A binder for this redoxin from Pseudomonadota faces a chemically mixed surface, where aromatic and aliphatic side chains lie among acidic and basic ones on loops and helices. Covering the nonpolar groups is generally favorable, but taking water from the nearby charges is costly unless they gain new partners. The binder here is an antibody Fv, and residues are numbered sequentially along each chain. All structures and outcomes are computed, not measured.

Target sequence: MADFHGRVILLNLWATWCPPRREEMPSLDRLNAKRGGPDFEVVALSIDRDPDLVKPFYQDFGIRTLKHYVDPTTKVSDTLRAPGVPTTLLIDQEGREIGRAMEPAAWDGPQVEALIDGALLYPSVRDSK

Starting antibody: VH: QVQLVQSGAEVKKPGSSVKVSCKASGYTFDDDAISWVRQAPGQGLEYLGIILLEENFINYNEKFKGRVTITADKSTSTAYMELSSLRSEDTAVYYCARAPLDPEIYVFQIDVWGQGTMVTVSS VL: DVVMTQSPLSLPVTLGQPASISCRSSQSLLYIKGHHLLYWFQQRPGQSPRRLIYKASNRDSGVPDRFSGSGSGTDFTLKISRVEAEDVGVYYCMQSMEWPYTFGQGTKLEIK

Predicted structure:
Amino acid sequence: MADFHGRVILLNLWATWCPPRREEMPSLDRLNAKRGGPDFEVVALSIDRDPDLVKPFYQDFGIRTLKHYVDPTTKVSDTLRAPGVPTTLLIDQEGREIGRAMEPAAWDGPQVEALIDGALLYPSVRDSK
Amino acid sequence: QVQLVQSGAEVKKPGSSVKVSCKASGYTFDDDAISWVRQAPGQGLEYLGIILLEENFINYNEKFKGRVTITADKSTSTAYMELSSLRSEDTAVYYCARAPLDPEIYVFQIDVWGQGTMVTVSS
Amino acid sequence: DVVMTQSPLSLPVTLGQPASISCRSSQSLLYIKGHHLLYWFQQRPGQSPRRLIYKASNRDSGVPDRFSGSGSGTDFTLKISRVEAEDVGVYYCMQSMEWPYTFGQGTKLEIK
Repeated sequence: MADFHGRVILLNLWATWCPPRREEMPSLDRLNAKRGGPDFEVVALSIDRDPDLVKPFYQDFGIRTLKHYVDPTTKVSDTLRAPGVPTTLLIDQEGREIGRAMEPAAWDGPQVEALIDGALLYPSVRDSK
Repeated sequence: QVQLVQSGAEVKKPGSSVKVSCKASGYTFDDDAISWVRQAPGQGLEYLGIILLEENFINYNEKFKGRVTITADKSTSTAYMELSSLRSEDTAVYYCARAPLDPEIYVFQIDVWGQGTMVTVSS
Repeated sequence: DVVMTQSPLSLPVTLGQPASISCRSSQSLLYIKGHHLLYWFQQRPGQSPRRLIYKASNRDSGVPDRFSGSGSGTDFTLKISRVEAEDVGVYYCMQSMEWPYTFGQGTKLEIK
């Protein structure tokens, strides 16, 4: 997570074989297309044991903006104490978890955008020093 | 030859538990998922759950919430299904089935079934 | 859950004649790359199920060519071009589009 300091991150732990992927992944891609930039990114982190499944999946489901992030040994997932997939975390500019969902959602809706706006508007207290 | 050999028939009382084993041979056990499906008398087939061995992921049918536990022992190439708090309506033949991933469509699909294990629940 | 509805539930057929079994799903089974996530299994008397057809139309290895699957969207058909005595049993369709995966009620094929 140190690689994302300075950004609000919506981190989604997923796999190509996870049943909710059909709607959830395109909604994450749409959110990233709309809101992604220097201050925010959707990070879709695959736990597939074969990481070579992710790029074909992106092509097959029309994923255009999400980057290719993989965790085939589940080291990152274990560090975040994620119980499985799907798991989605909202992470502040300092790398702190500020929210977590363990169920699929439609991520490109106004409720999610409001959460992102809130995180961007009120940076960590340490940043204000 | 891909084979799934299940443990023998069981007769159980209501409120007890049953653990059915499924020993796989003829393929690399860790590569494919194992599904559990049951067939009650006069009823069709009903999915209980699936275990993805390489991925360490288990999905359960919510209908059986909290009563089904699926495990595996990779060293013996054996999968297990345990059903607790047995009721008379749990009387059924319980099947394990191999479910390889189709990488073209990213879906686990049953291809080979075990011989089935009859579980009878009676007072 | 996706509901799978088979018809007929009982199918008496004369030896050597064709048989046709219908399966309808409560939602489309069309997935990526034009594949439909629909499967057919045969269960002969006293035996475990055997896969006949995967992805709606692909015959499994060792399945006689008198068996064929077709259909799209929500409507699927298993056909047997000439019924043989060994074809007696119950036939199930199954979907793998949504968890939990679900089966049709079964169609019992009998020789009349």

Each mutant is compared with the parent sequence, meaning the best design up to that point.

## Mutant 1: three loops

Heavy-chain E54D and Y106Q accompany light-chain Y31E. The starting antibody cannot be placed reliably on the target, so the original contacts are unknown. For this variant, predicted affinity declines. Its placement is also uncertain, leaving the decline unexplained, and the starting sequence is retained.

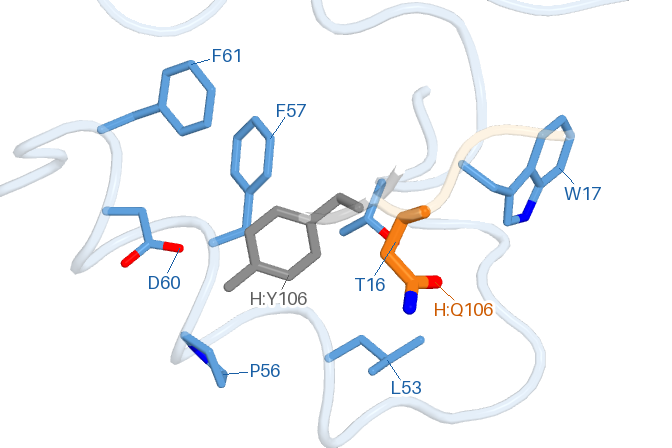
Heavy-chain Y106Q near target F57, D60 and F61, with the old side chain gray, the new one orange and target residues blue. In every panel, a dashed line is a polar contact in that particular model; the text counts only contacts that most of the models share.

## Mutant 2: heavy-chain P103K

Lysine replaces a CDR-H3 proline whose contacts are undefined. The replacement seems to help predicted binding and is carried forward. The antibody now adopts a defined position, with the lysine forming a salt bridge to target D50 and resting against target L53. Its terminal charge and hydrocarbon stem plausibly suit this pairing of acidic and nonpolar neighbors.

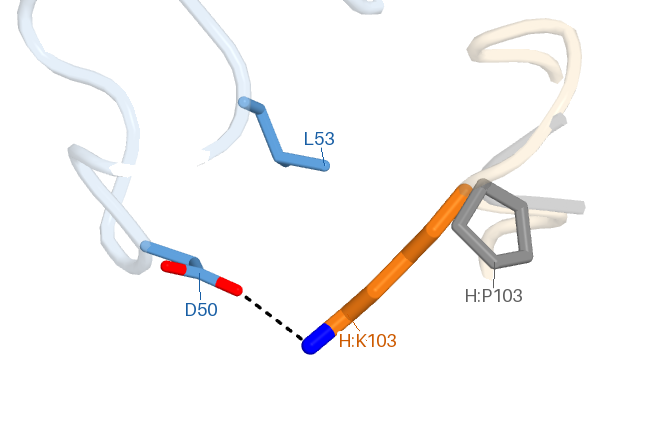
Heavy-chain P103K beside target D50 and L53.

## Mutant 3: light-chain Y31R

Arginine replaces a CDR-L1 tyrosine that lies against target R22. This mutant is predicted to bind more loosely and is set aside. The arginine only grazes target T16 and F61, and the R22 contact disappears, perhaps because the positive charges repel.

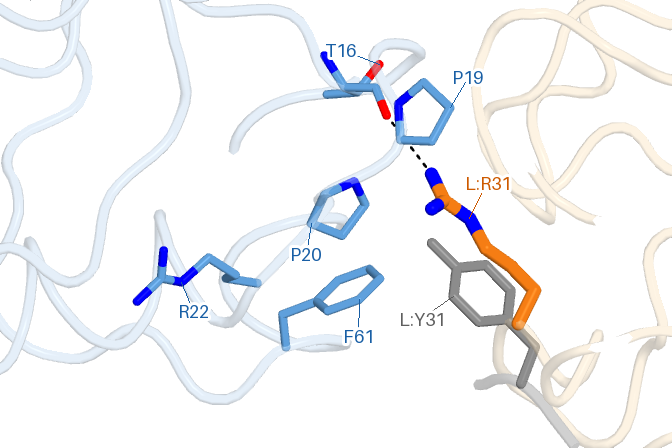
Light-chain Y31R with target T16, R22 and F61.

## Mutant 4: heavy-chain K103N

Asparagine replaces the lysine that engages target D50 and L53. With this replacement, binding is expected to suffer, so lysine stays. The shorter, neutral amide still touches L53 but forms no salt bridge, suggesting that the charge pair matters.

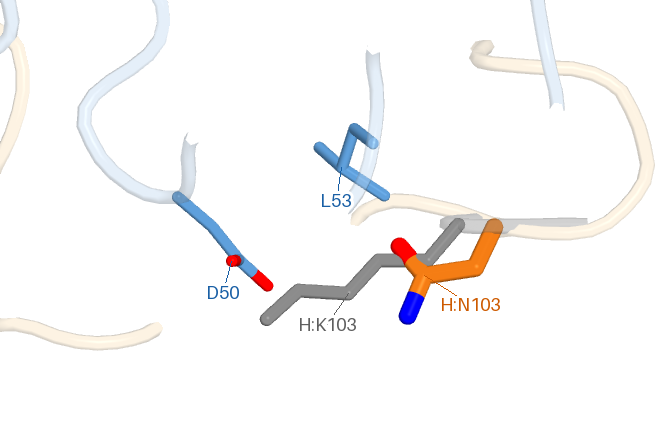
Heavy-chain K103N beside target D50 and L53.

## Mutant 5: heavy-chain Y106V

Valine replaces a CDR-H3 tyrosine nestled against target T16, L53, F57, D60 and F61, with hydrogen bonds to D60 and the backbone of P56 and F57. Estimated binding is greatly diminished, and tyrosine is kept. The complex no longer has a dependable arrangement, probably because valine can neither span this patch nor supply the tyrosine's hydroxyl group.

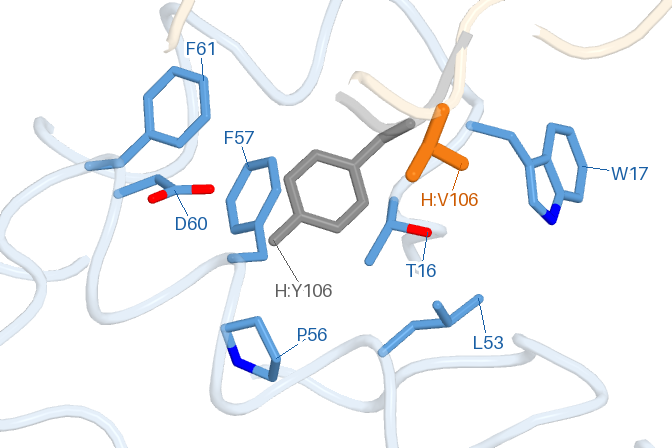
Heavy-chain Y106V with target T16, P56, F57, D60 and F61.

## Mutant 6: CDR-H3 and CDR-L1

Heavy-chain K103R alters the partner of target D50 and L53. Light-chain L30W and I32S replace, respectively, a leucine that brushes target R22 and an isoleucine set against target D60 and F61. Together they produce far weaker predicted binding and are dropped. No reliable contacts can be assigned. Arginine preserves the charge, but its shape, the added tryptophan bulk or the loss of isoleucine could each be responsible.

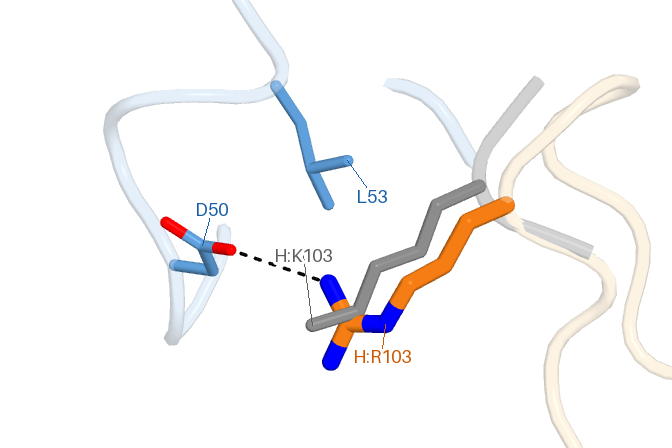
Heavy-chain K103R beside target D50 and L53.

## Mutant 7: heavy-chain F57L

Leucine replaces a CDR-H2 phenylalanine touching target W17 and G84. For this variant, computed affinity holds roughly steady, and the parent sequence stands. Leucine keeps the W17 contact without reaching G84, suggesting that an aromatic ring is dispensable here.

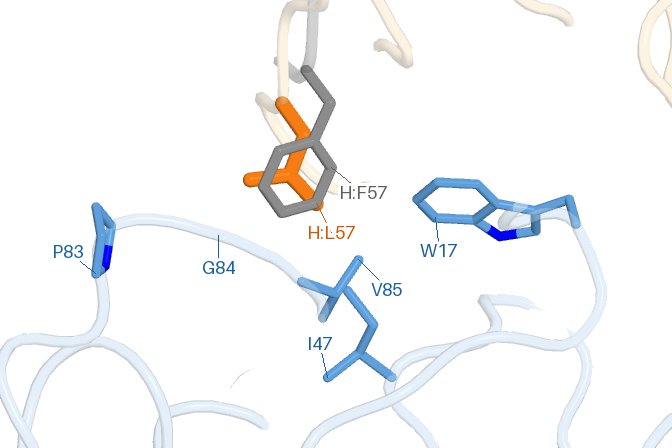
Heavy-chain F57L near target W17 and G84.

## Mutant 8: heavy-chain K103I

Isoleucine replaces the lysine bridging to target D50 and touching L53. This appears to hurt modelled binding and is not adopted. The antibody's position becomes uncertain. As with asparagine, the inability to pair with D50 is a likely cause.

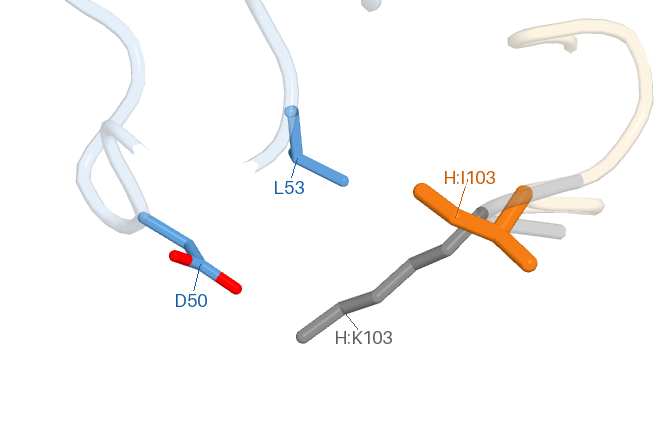
Heavy-chain K103I beside target D50 and L53.

## Mutant 9: heavy-chain D31Q

Glutamine replaces a CDR-H1 aspartate that forms a salt bridge with target R49. The mutant is predicted to bind much like the parent sequence, which is retained. Glutamine finds no lasting partner, so this bridge apparently contributes little, perhaps because its attraction scarcely repays the cost of shedding water.

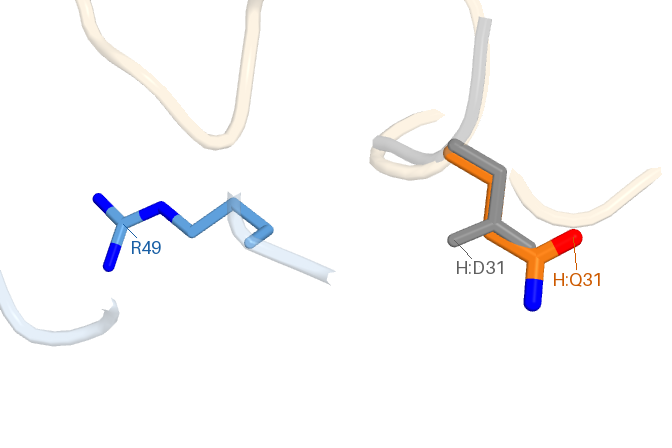
Heavy-chain D31Q beside target R49.

## Mutant 10: CDR-H2 and CDR-L1

Heavy-chain E55Y replaces a glutamate touching target W17 and R49, while heavy-chain F57Y adds a hydroxyl to the ring against target W17 and G84. Light-chain Y31F removes one from the ring against target R22. When these are introduced, the computed verdict is improvement, and all three enter the parent sequence.

Heavy-chain Y55 lies across target W17, I47, D48 and R49, hydrogen bonding to W17 and the R49 backbone. Heavy-chain Y57 keeps only W17, and light-chain F31 reaches target F61 as well as R22. The broader contact at heavy-chain position 55 is a plausible contributor, although no replacement is tested alone.

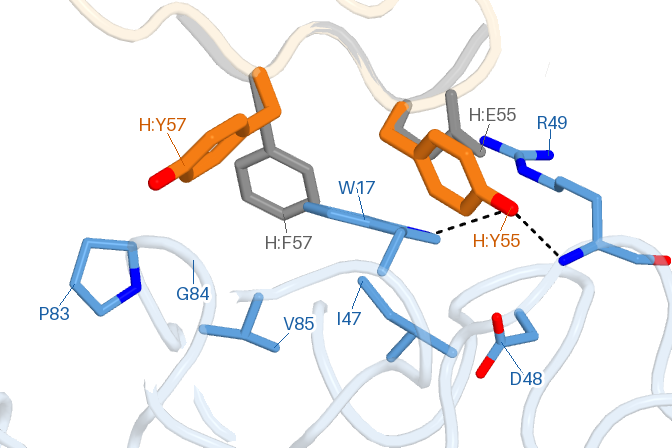
Heavy-chain E55Y and F57Y with target W17, I47, D48, R49 and G84.

## Mutant 11: three loops

Heavy-chain Y55W enlarges the ring against target W17 and I47 through R49, heavy-chain E104F replaces a CDR-H3 glutamate skimming target D60, and light-chain I32N puts an amide where isoleucine meets target D60 and F61. Estimated binding falls sharply, and none is kept. Without a trustworthy arrangement, the cause remains open. Like mutant 6, this one makes light-chain position 32 polar, but neither isolates that change.

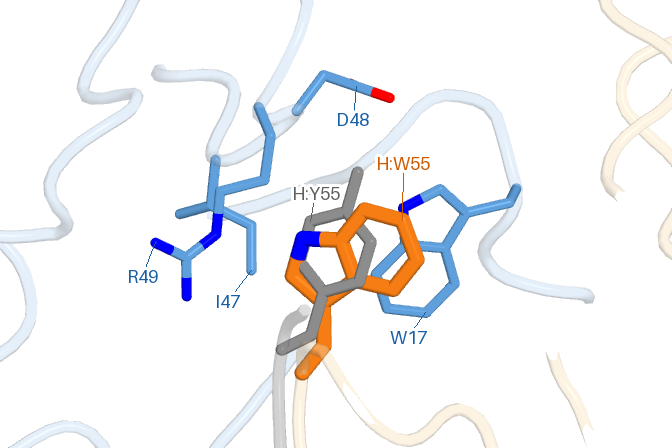
Heavy-chain Y55W with target W17, I47, D48 and R49.

## Mutant 12: heavy-chain V107Q

Glutamine replaces a CDR-H3 valine with no persistent target contact. The replacement produces tighter predicted binding and joins the parent sequence. Glutamine also lacks a regular target partner, so contacts do not explain the gain; an effect on loop shape or solvation is possible.

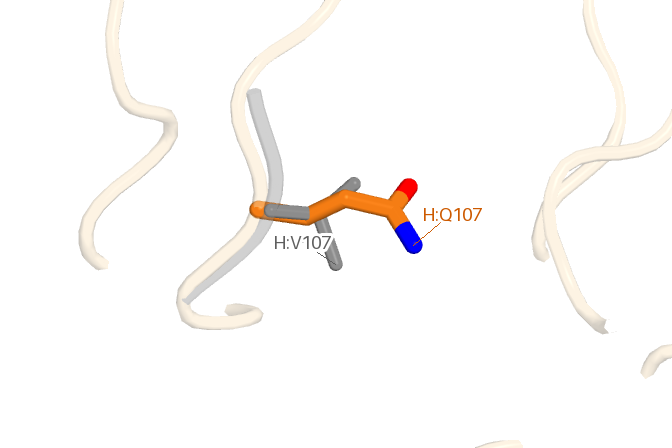
Heavy-chain V107Q, with no target residue close enough to draw.

## Mutant 13: CDR-H2 and CDR-H3

Heavy-chain Y55M, Y57H and F108I replace three rings touching target W17, the first of which also covers I47 through R49. For this variant, predicted affinity declines steeply, and the parent sequence remains. Methionine touches target W17, I47 and T74 but lacks the tyrosine's hydrogen bonds. Histidine stays against W17, while isoleucine hardly reaches it. Poorer enclosure of this tryptophan may explain the combined loss.

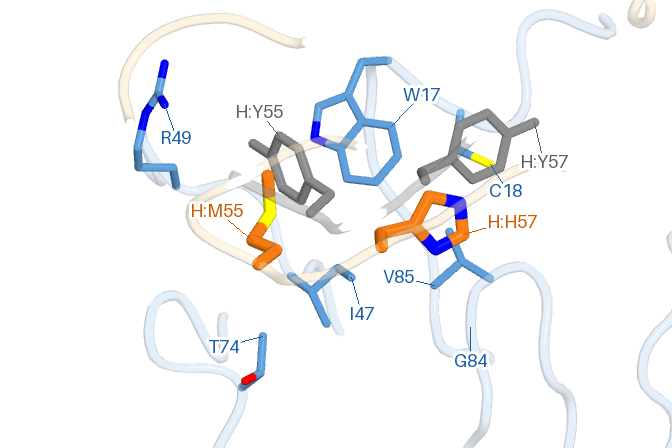
Heavy-chain Y55M and Y57H with target W17, I47, R49 and T74.

## Mutant 14: heavy-chain Y106R

Arginine replaces the tyrosine now seated against target T16, F57, D60 and F61 and hydrogen bonded to D60 and the P56 and F57 backbone. This seems to hurt predicted binding severely and is discarded. Arginine touches target T16, L53 and F57 and forms a salt bridge with D60, but loses F61 and the backbone hydrogen bonds. The new charge pair apparently cannot substitute for the tyrosine's fit.

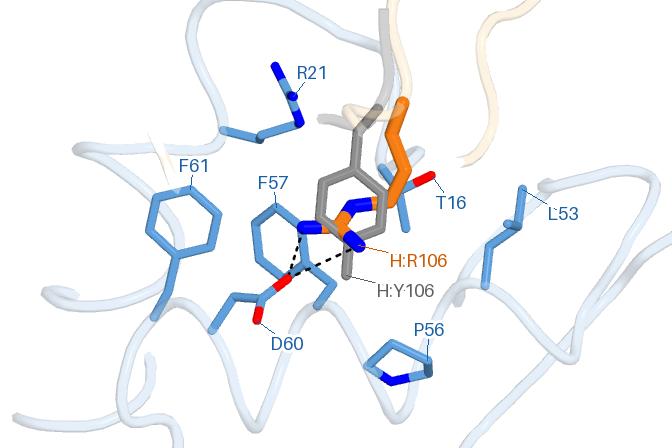
Heavy-chain Y106R with target T16, L53, F57, D60 and F61.

## Mutant 15: heavy-chain E104S

Serine replaces a CDR-H3 glutamate that now has no sustained target contact. The mutant is expected to bind about as well as the parent sequence, which stays unchanged. Serine likewise finds no steady partner, consistent with little need for a charge here.

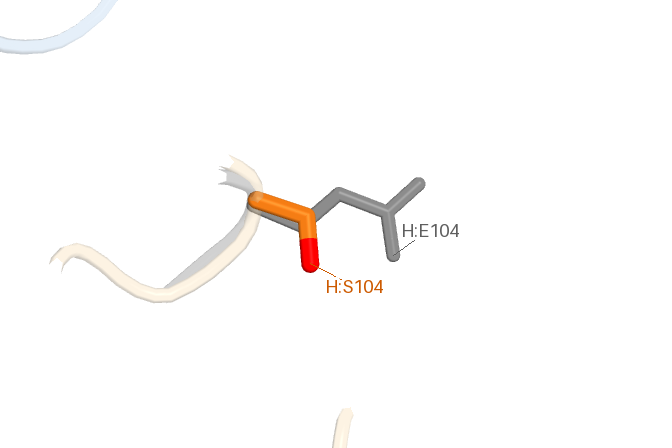
Heavy-chain E104S, with no target residue near enough to show.

## Mutant 16: CDR-H2 and CDR-L1

Heavy-chain L52I reshapes a contact with target W17. Light-chain F31Y restores a hydroxyl to the ring against target R22 and F61, and light-chain K33N replaces a lysine salt bridged to target D60. With these introduced, the prediction is impaired binding, and they are not retained.

The isoleucine still meets W17, but the tyrosine loses R22, and the asparagine offers D60 a hydrogen bond in place of the bridge. Elsewhere, heavy-chain Y55 loses its hydrogen bond to target W17 and its D48 contact, and heavy-chain Y106 loses target F61. The penalty may therefore reflect a shift across the interface.

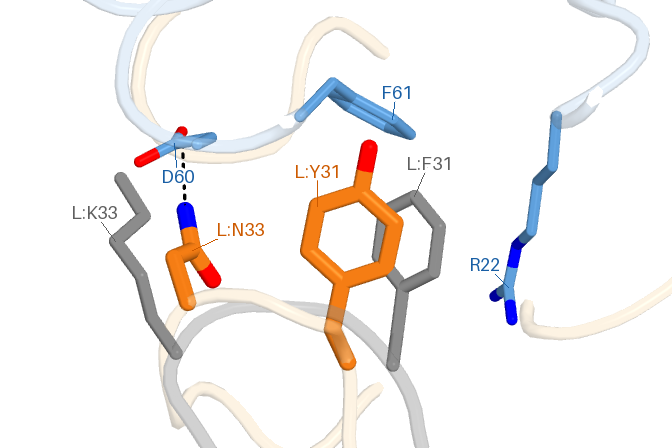
Light-chain F31Y and K33N with target R22, D60 and F61.

## The resulting interface

The best design carries heavy-chain E55Y, F57Y, P103K and V107Q with light-chain Y31F. It is predicted to bind far better than the starting antibody, although confidence in its interface is only moderate.

Final antibody: VH: QVQLVQSGAEVKKPGSSVKVSCKASGYTFDDDAISWVRQAPGQGLEYLGIILLEYNYINYNEKFKGRVTITADKSTSTAYMELSSLRSEDTAVYYCARAPLDKEIYQFQIDVWGQGTMVTVSS VL: DVVMTQSPLSLPVTLGQPASISCRSSQSLLFIKGHHLLYWFQQRPGQSPRRLIYKASNRDSGVPDRFSGSGSGTDFTLKISRVEAEDVGVYYCMQSMEWPYTFGQGTKLEIK

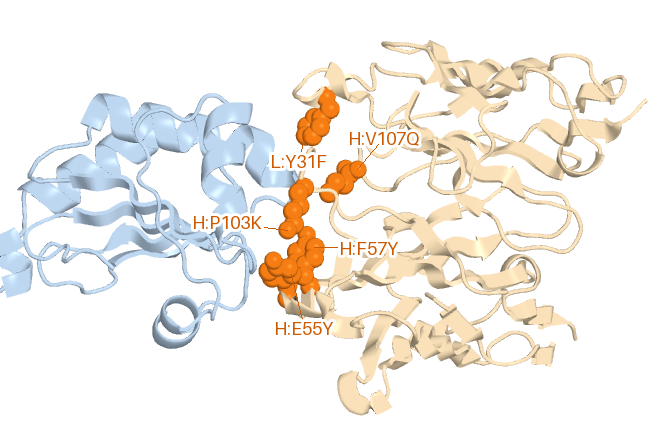
The final complex, with the target pale blue, the antibody pale orange and side chains that differ from the start as orange spheres.

The predictions favor aromatic contact with two patches. On the helical patch around target F57, D60 and F61, they prefer tyrosine at heavy-chain position 106, combining a broad ring with hydrogen bonds, supported by nonpolar light-chain F31 and I32. Around target W17, they favor a heavy-chain cluster of L52, hydrogen-bonding Y55, Y57 and F108, though position 57 tolerates leucine in an earlier parent sequence.

Complementary charges border these patches. Heavy-chain K103 paired with target D50 has the clearest support; light-chain K33 also pairs with target D60, and heavy-chain E54 with target R49. The charges at heavy-chain positions 31 and 104 appear dispensable, while glutamine is preferred to valine at 107. The predictions argue against valine or arginine at heavy-chain position 106, neutral residues at 103, arginine at light-chain position 31 and, on the evidence of combined replacements only, polar residues at light-chain position 32 or a thinner aromatic cluster around target W17.